The target is a DNA-binding response regulator of the OmpR family from Cytophagales, possibly a single domain of it.

Target sequence: MKIVIIEDEVDLGILMRKFLQRQIQDSSSNSIKIATTLADGLAFIEEIKPNWVLLDNNLPDGKGLDNIESIKAFESNPHIIMMSAMTNLREEAIRRGADHFLDKPISFTEIKKILEAE

Starting nanobody, numbered straight along the chain rather than by an antibody scheme: QVQLQESGGGLVQAGGSLRLSCAASGSISSNRIMGWYRQAPGKEREFVAGILSNGRTFYADSVKGRFTISRDNAKNTVYLQMNSLKPEDTAVYYCAVGEWVAGSRAYLEAKYYDYWGQGTQVTVSS

Backbone model:
Amino acid sequence: MKIVIIEDEVDLGILMRKFLQRQIQDSSSNSIKIATTLADGLAFIEEIKPNWVLLDNNLPDGKGLDNIESIKAFESNPHIIMMSAMTNLREEAIRRGADHFLDKPISFTEIKKILEAE
Amino acid sequence: QVQLQESGGGLVQAGGSLRLSCAASGSISSNRIMGWYRQAPGKEREFVAGILSNGRTFYADSVKGRFTISRDNAKNTVYLQMNSLKPEDTAVYYCAVGEWVAGSRAYLEAKYYDYWGQGTQVTVSS
């Protein structure tokens, strides 16, 4: 399983990675990358070809919402979990191609359920 | 689980050189940074140098130009070449493995390092 987390809050990104690592069987083939910018996140998506992208909306170099379509267009066609405190973005995020939308503050239990269903 | 074992510490005169080694047991993900911290008596642990699996390196300002970090991925081992040593470099040197977060300075903070060695003493006499 390959995951890219695009989240500018470092502590949150690390907590999400640690949680996800415990949910995945320990394997040298899994990869969970954290980027604090869209630019670094998009570079990781190209590099590791992830199954999943956890995407925050408010990032230093733009809005996650505006990048959903381009992320879905990558070769790996990752599942996108959009994360935002602005709940009014849910319908637009899904319309643009996000597979899931989670309100902040993030429930790690909900992330686990999403990963297990897919 | 990762276990880390340092070697190569010792007593050296100022201006001299030492090479530290850190052998890691267990699998280390490419999501990790491997590096060195040091702790002088009565002081907090401080970042010295770090290296990523792709070879990118990071240094504290106080050691730039004197210390070189390197990595042998096949041996799962990290090295710290310390040249032009000063009495101020006297400390216990710890190998550490921590979280790598691209675009952040998390690597400078000890709280993001999950695995630590027992430490090796470096003493620089004047």

Every structure and binding outcome here comes from computer prediction, not measurement.

Would swapping valine 101 to glutamate tighten or loosen the predicted grip? In the nanobody's CDR3 loop, Val101 rests against the target's Val10, Ile14 and Ile34. It loosens it greatly, and no reliable pose emerges. Those three neighbors are hydrophobic, so a longer, charged side chain probably finds neither room nor a partner there. The starting sequence remains the working design.

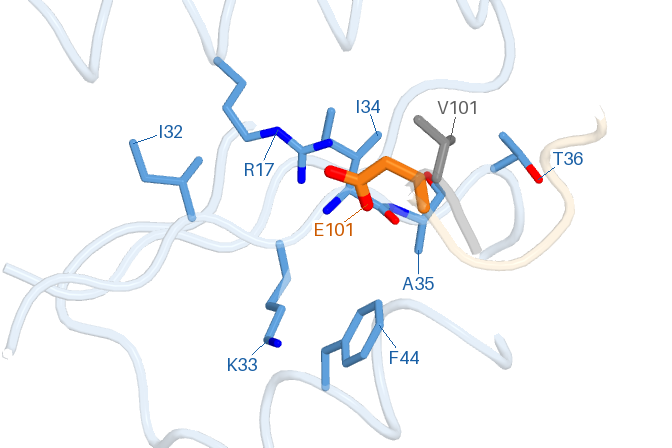
Valine 101 to glutamate, laid onto the earlier pose near the target's Ile34 and Thr36, with the old side chain gray, the new one orange and target residues blue. Here and below, any dashes link polar atoms that lie close in one sampled model; the text goes by what most predictions agree on, which may be fewer bonds.

Does predicted binding go down after swapping asparagine 31 to tyrosine? This CDR1 residue lies against the target's Arg17 and hydrogen-bonds to its backbone at Ile32. Yes, it falls steeply, and the swap is dropped. The docking becomes uncertain, perhaps because a bulky ring cannot reach the backbone as the short amide does.

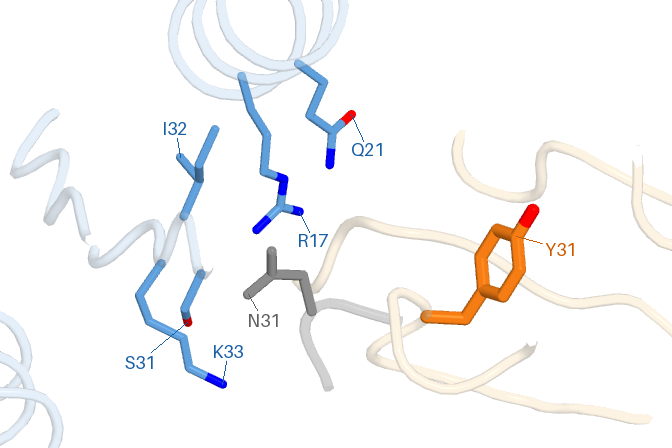
Asparagine 31 to tyrosine, laid onto the earlier pose beside the target's Arg17, Ile32 and Lys33.

Should tyrosine 112 to lysine count as a predicted gain in binding? Tyr112, in CDR3, hydrogen-bonds to the target's Asp11 and leans on its Ile14. No, it is a large loss, with no dependable pose, and tyrosine stays. Lysine could in principle pair with Asp11, but it likely cannot replace the ring's flat packing surface.

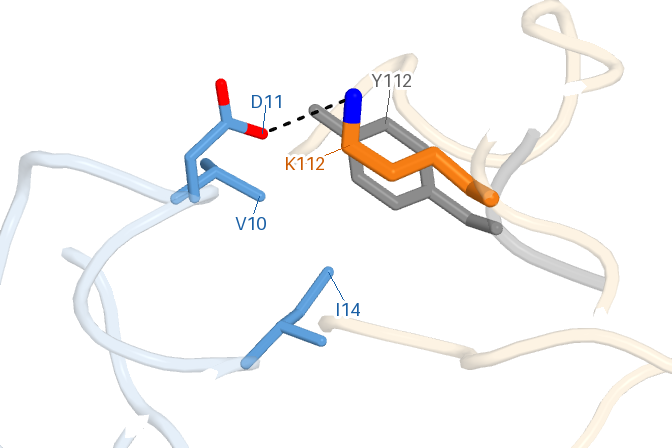
Tyrosine 112 to lysine, with the target's Val10, Asp11 and Ile14.

Which way does valine 101 to phenylalanine shift predicted affinity? The valine sits among the target's Val10, Ile14 and Ile34. Sharply downward, so valine is retained. The nanobody has no convincing placement. Phenylalanine is hydrophobic too, which suggests that size and shape matter here as well.

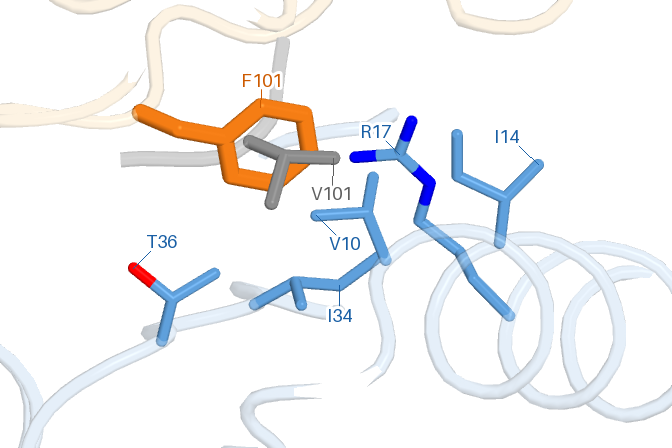
Valine 101 to phenylalanine, with the target's Val10, Ile14 and Ile34.

If we swap serine 30 to asparagine, should we expect improvement? This CDR1 serine hydrogen-bonds to the target's Lys33 through both side chain and backbone. No, expect little change, and the working design stands. Asparagine loses the backbone bond but still bonds to Lys33, so either small polar residue seems adequate.

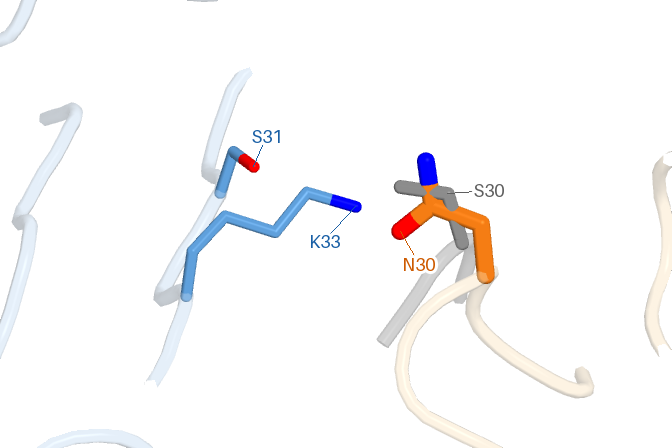
Serine 30 to asparagine, with the target's Ser31 and Lys33.

Would tyrosine 112 to leucine tighten or loosen the modelled grip? The tyrosine touches the target's Ile14 and bonds to its Asp11. It loosens it severely, leaving no trustworthy pose, and is set aside. Leucine is greasy but has neither ring nor hydroxyl, so the site probably needs tyrosine's combination of packing and hydrogen bonding.

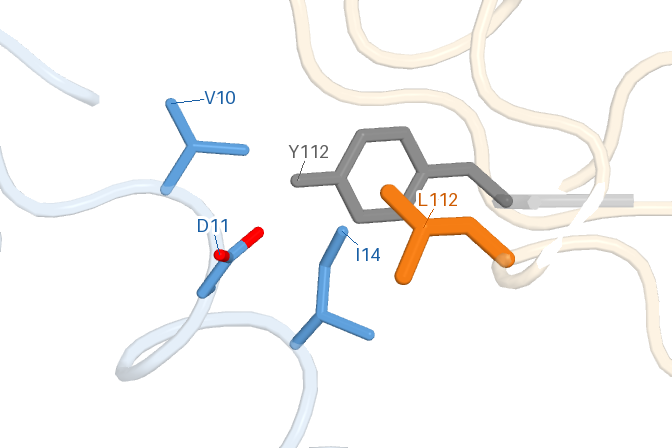
Tyrosine 112 to leucine, with the target's Val10, Asp11 and Ile14.

Does predicted binding drop with aspartate 114 to serine? Asp114, in CDR3, forms a salt bridge with the target's Lys18. No, it stays about level, and the swap is not adopted. Serine only grazes Lys18. Elsewhere the nanobody's Asn31 gains a hydrogen bond to the target's Arg17, while its Ser30, Val101 and Ala102 each lose a contact. The bridge appears dispensable, as charge pairs exposed to water often are.

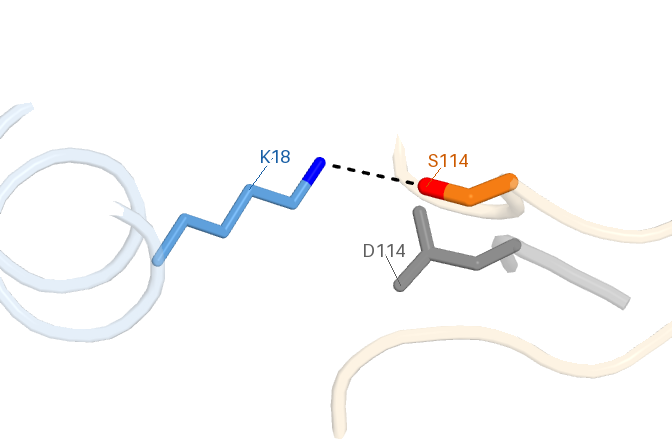
Aspartate 114 to serine, with the target's Lys18.

Is lysine 111 to asparagine predicted to gain binding? This CDR3 lysine just brushes the target's Asp11. No, it loses binding and is discarded. The pose becomes unreliable, which so slight a contact does not explain. The lysine may attract Asp11 from a distance or support the loop's shape.

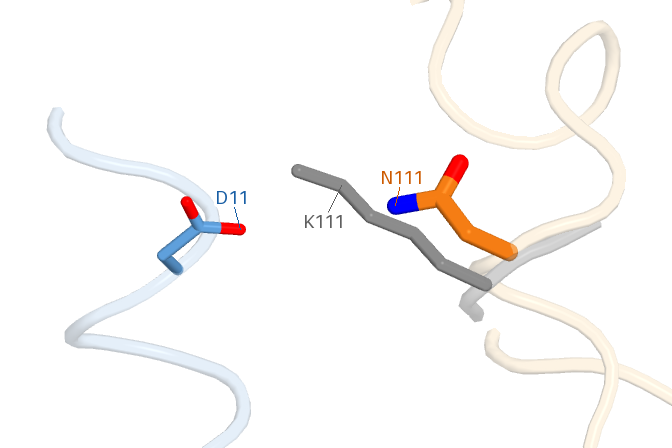
Lysine 111 to asparagine, with the target's Asp11.

In which direction does serine 29 to aspartate move predicted affinity? Ser29, in CDR1, has no lasting contact with the target. Strongly upward, and this becomes the working design. Asp29 forms a salt bridge with the target's Arg17, so an idle position now plausibly complements a positive patch. The nanobody's Asn31 and Ala102 gain packing on the target's Lys33 and Ala35, respectively. These gains apparently outweigh lost hydrogen bonds from its Ser30 and Trp100, and the approach of its own Arg32 to the like-charged Arg17.

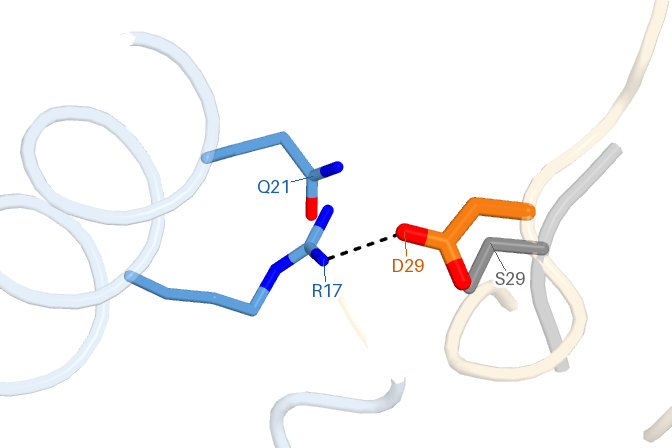
Serine 29 to aspartate, with the target's Arg17 and Gln21.

Should we expect a better binder from serine 104 to threonine? This CDR3 serine lightly touches the target's Val10 and Thr36. No, expect no meaningful change, so serine stays. The added methyl group lets threonine pack on Val10. The nanobody's Asp29 loses its bridge while its Ser30, Asn31 and Trp100 gain hydrogen bonds, and the changes may simply cancel.

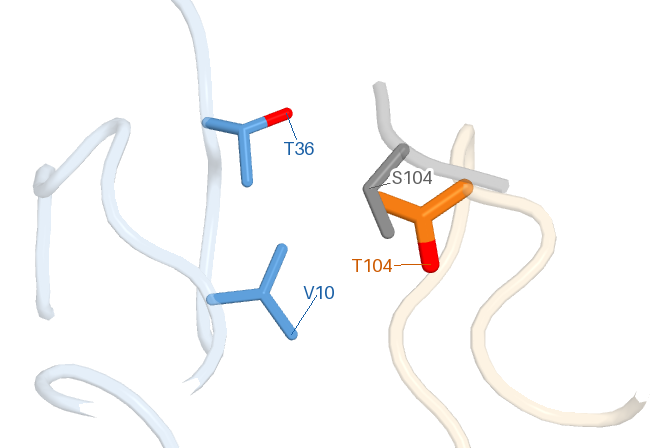
Serine 104 to threonine, with the target's Val10 and Thr36.

Would asparagine 31 to aspartate tighten or loosen the predicted grip? In the working design, Asn31 hydrogen-bonds to the target's Ser31 and Lys33 and lies against its Ile32 and Lys33. It tightens it, and the swap joins Asp29 in the working design. Asp31 keeps the bond to the target's Ser31, bonds to the Ile32 backbone and forms a salt bridge with Lys33. Adding charge with almost no change in shape is the likely benefit. The nanobody's Glu99 also gains a bridge to the target's Lys18, though the bridge from Asp29 drops out.

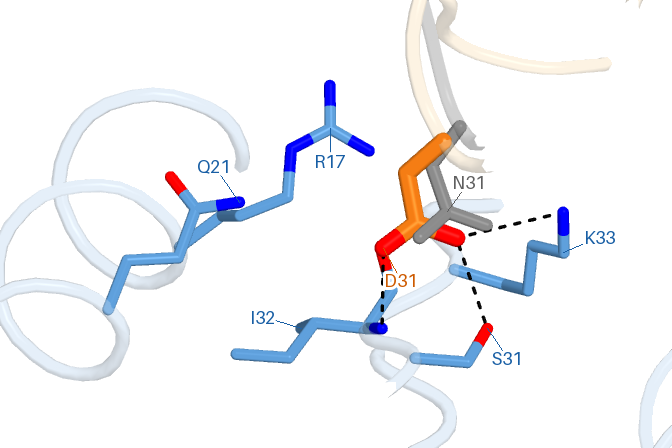
Asparagine 31 to aspartate, with the target's Ser31, Ile32 and Lys33.

Does computed binding fall after tryptophan 100 to tyrosine? Trp100, in CDR3, hydrogen-bonds to the target's Arg17 through its backbone. No, it rises, and Tyr100 is carried forward with both aspartates. The tyrosine loses that bond and only skims the target's Ile34 and Phe44, so its own contacts do not explain the gain. The smaller ring may let the loops settle differently: the nanobody's Asp29 regains its bridge to Arg17 and its Asp31 packs on the target's Lys33, although Glu99 loses its bridge to Lys18.

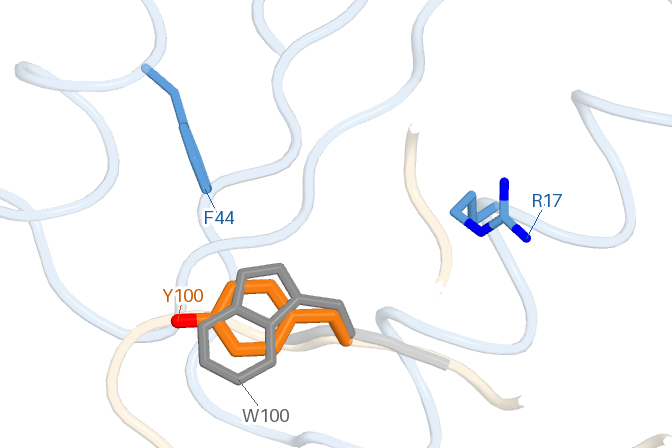
Tryptophan 100 to tyrosine, with the target's Arg17 and Phe44.

Should valine 101 to methionine be considered a predicted gain? Valine still nestles against the target's Val10, Ile14 and Ile34. No, it is a heavy loss and is rejected. Methionine touches all three and Thr36 too, but the nanobody's Glu99 and Tyr112 lose packing on the target's Lys18 and Asp11, respectively. Like glutamate and phenylalanine, it is larger than valine and may push neighboring contacts apart.

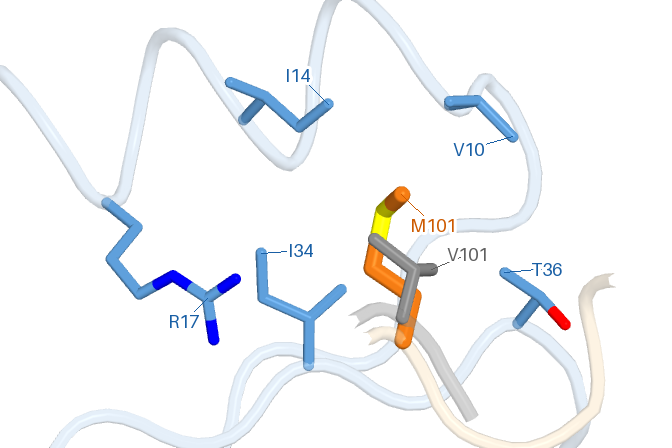
Valine 101 to methionine, with the target's Val10, Ile14, Ile34 and Thr36.

Which way does aspartate 31 to leucine shift predicted affinity? Asp31 bridges to the target's Lys33 and hydrogen-bonds to its Ser31 and the backbone of Ile32. Far downward, with no credible pose, so aspartate remains. Leucine's side chain can make none of those bonds. Together with the tyrosine result, this points to a site for short, polar residues.

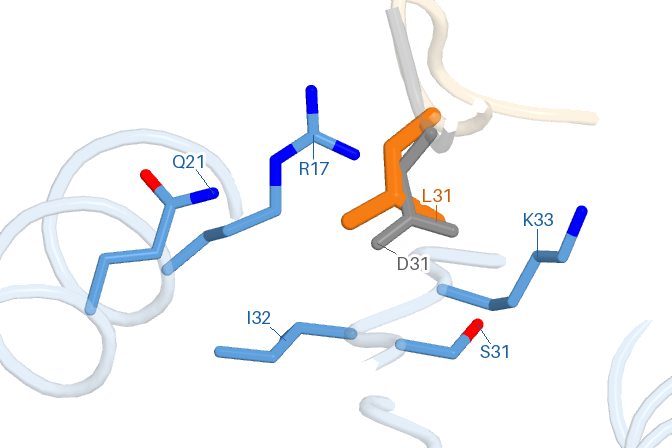
Aspartate 31 to leucine, with the target's Ser31, Ile32 and Lys33.

If we introduce glycine 103 to asparagine, should we expect improvement? The backbone of this CDR3 glycine hydrogen-bonds to the target's Thr36 and Asp40. No, expect a steep decline, and glycine is kept. Asparagine bonds to Asp40, but the glycine's backbone bonds are gone. CDR1 also shifts, gaining some contacts while losing Asp29's bridge and Asp31's hold on the target's Ser31. The loop probably needs glycine's flexibility or lack of bulk to lie this close.

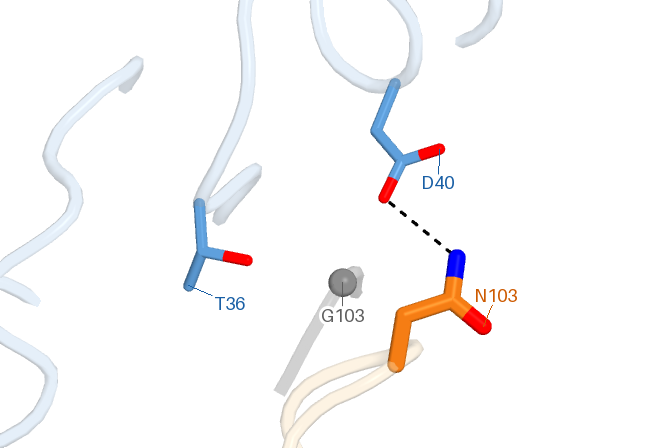
Glycine 103 to asparagine, with the target's Thr36 and Asp40.

Would aspartate 29 to tyrosine tighten or loosen the modelled grip? Asp29 pairs with the target's Arg17. It loosens it, and the swap is left behind. Tyrosine lies against the target's Gln21 instead, and the nanobody's Asp31 stops packing on Lys33. A new backbone bond from its Tyr100 to Arg17 apparently cannot make up for the missing negative charge.

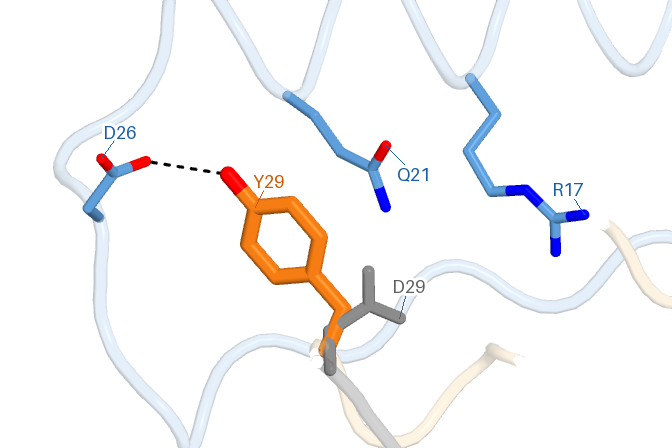
Aspartate 29 to tyrosine, with the target's Arg17, Gln21 and Asp26.

Does predicted binding go down with tyrosine 112 to aspartate? Here Tyr112 covers the target's Val10, Asp11 and Ile14 and hydrogen-bonds to Asp11. Yes, drastically, so the working design is unchanged. Aspartate gives up that packing and puts a negative charge beside Asp11, which likely repels it. The nanobody's Lys111 gains a bridge to Asp11, evidently too little to compensate.

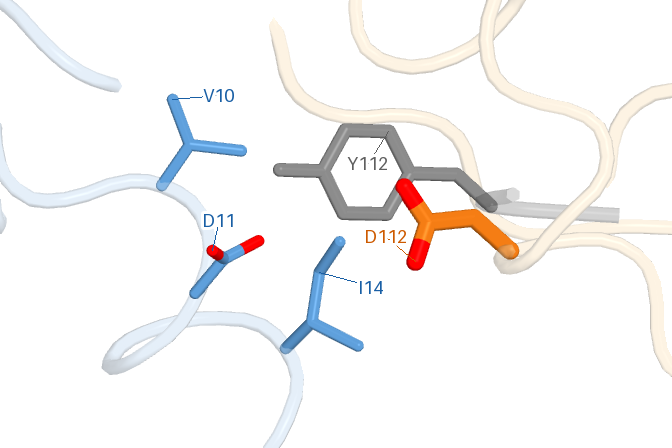
Tyrosine 112 to aspartate, with the target's Val10, Asp11 and Ile14.

Is aspartate 29 to methionine a predicted gain in binding? The aspartate's partner is again the target's Arg17. No, it loses binding and is not kept. Methionine makes only glancing contact with the target's Gln21 and Asp26, and the nanobody's Asp31 and Glu99 lose packing on the target's lysines. With serine, tyrosine and methionine all trailing aspartate, charge looks like what counts here.

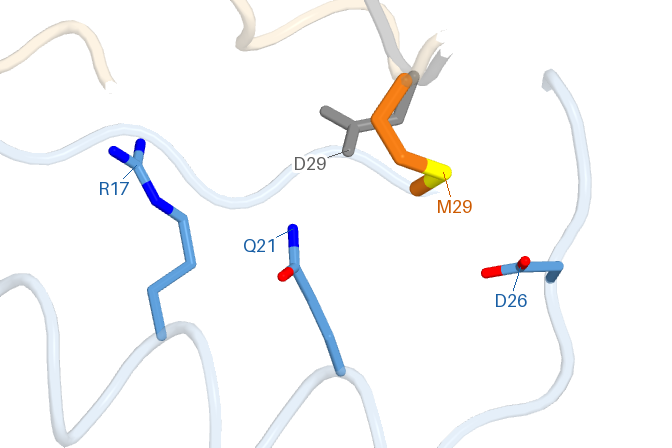
Aspartate 29 to methionine, with the target's Arg17, Gln21 and Asp26.

Which design comes out best overall? It carries serine 29 to aspartate, asparagine 31 to aspartate and tryptophan 100 to tyrosine. It is predicted to bind far better than the starting nanobody, with a confidently modelled interface.

Final sequence: QVQLQESGGGLVQAGGSLRLSCAASGSIDSDRIMGWYRQAPGKEREFVAGILSNGRTFYADSVKGRFTISRDNAKNTVYLQMNSLKPEDTAVYYCAVGEYVAGSRAYLEAKYYDYWGQGTQVTVSS

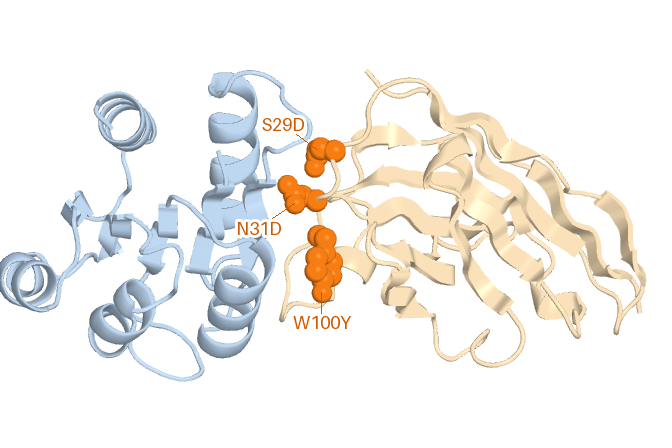
The whole final complex, with the target pale blue, the nanobody pale orange and the side chains that differ from the start as orange spheres.

So what does this target want from a binder? In CDR3, the predictions favor a compact hydrophobic valine at 101 against the target's Val10, Ile14 and Ile34, and a tyrosine at 112 that both packs and bonds to its Asp11. They favor glycine at 103, where the nanobody's backbone, along with that of Ala102, bonds to the target around Ile34, Thr36 and Asp40. Tyrosine is preferred to tryptophan at 100, and lysine to asparagine at 111, for less evident reasons.

In CDR1, they favor short acidic side chains: Asp29 facing the target's Arg17, and Asp31 facing its Lys33. The nanobody's Glu99 also pairs with Arg17, though no step tests it. Positions 30, 104 and 114 tolerate the small polar replacements tried. The predictions argue against extra bulk at 101 or 103, large or greasy residues at 29 and 31, and giving up the tyrosine at 112.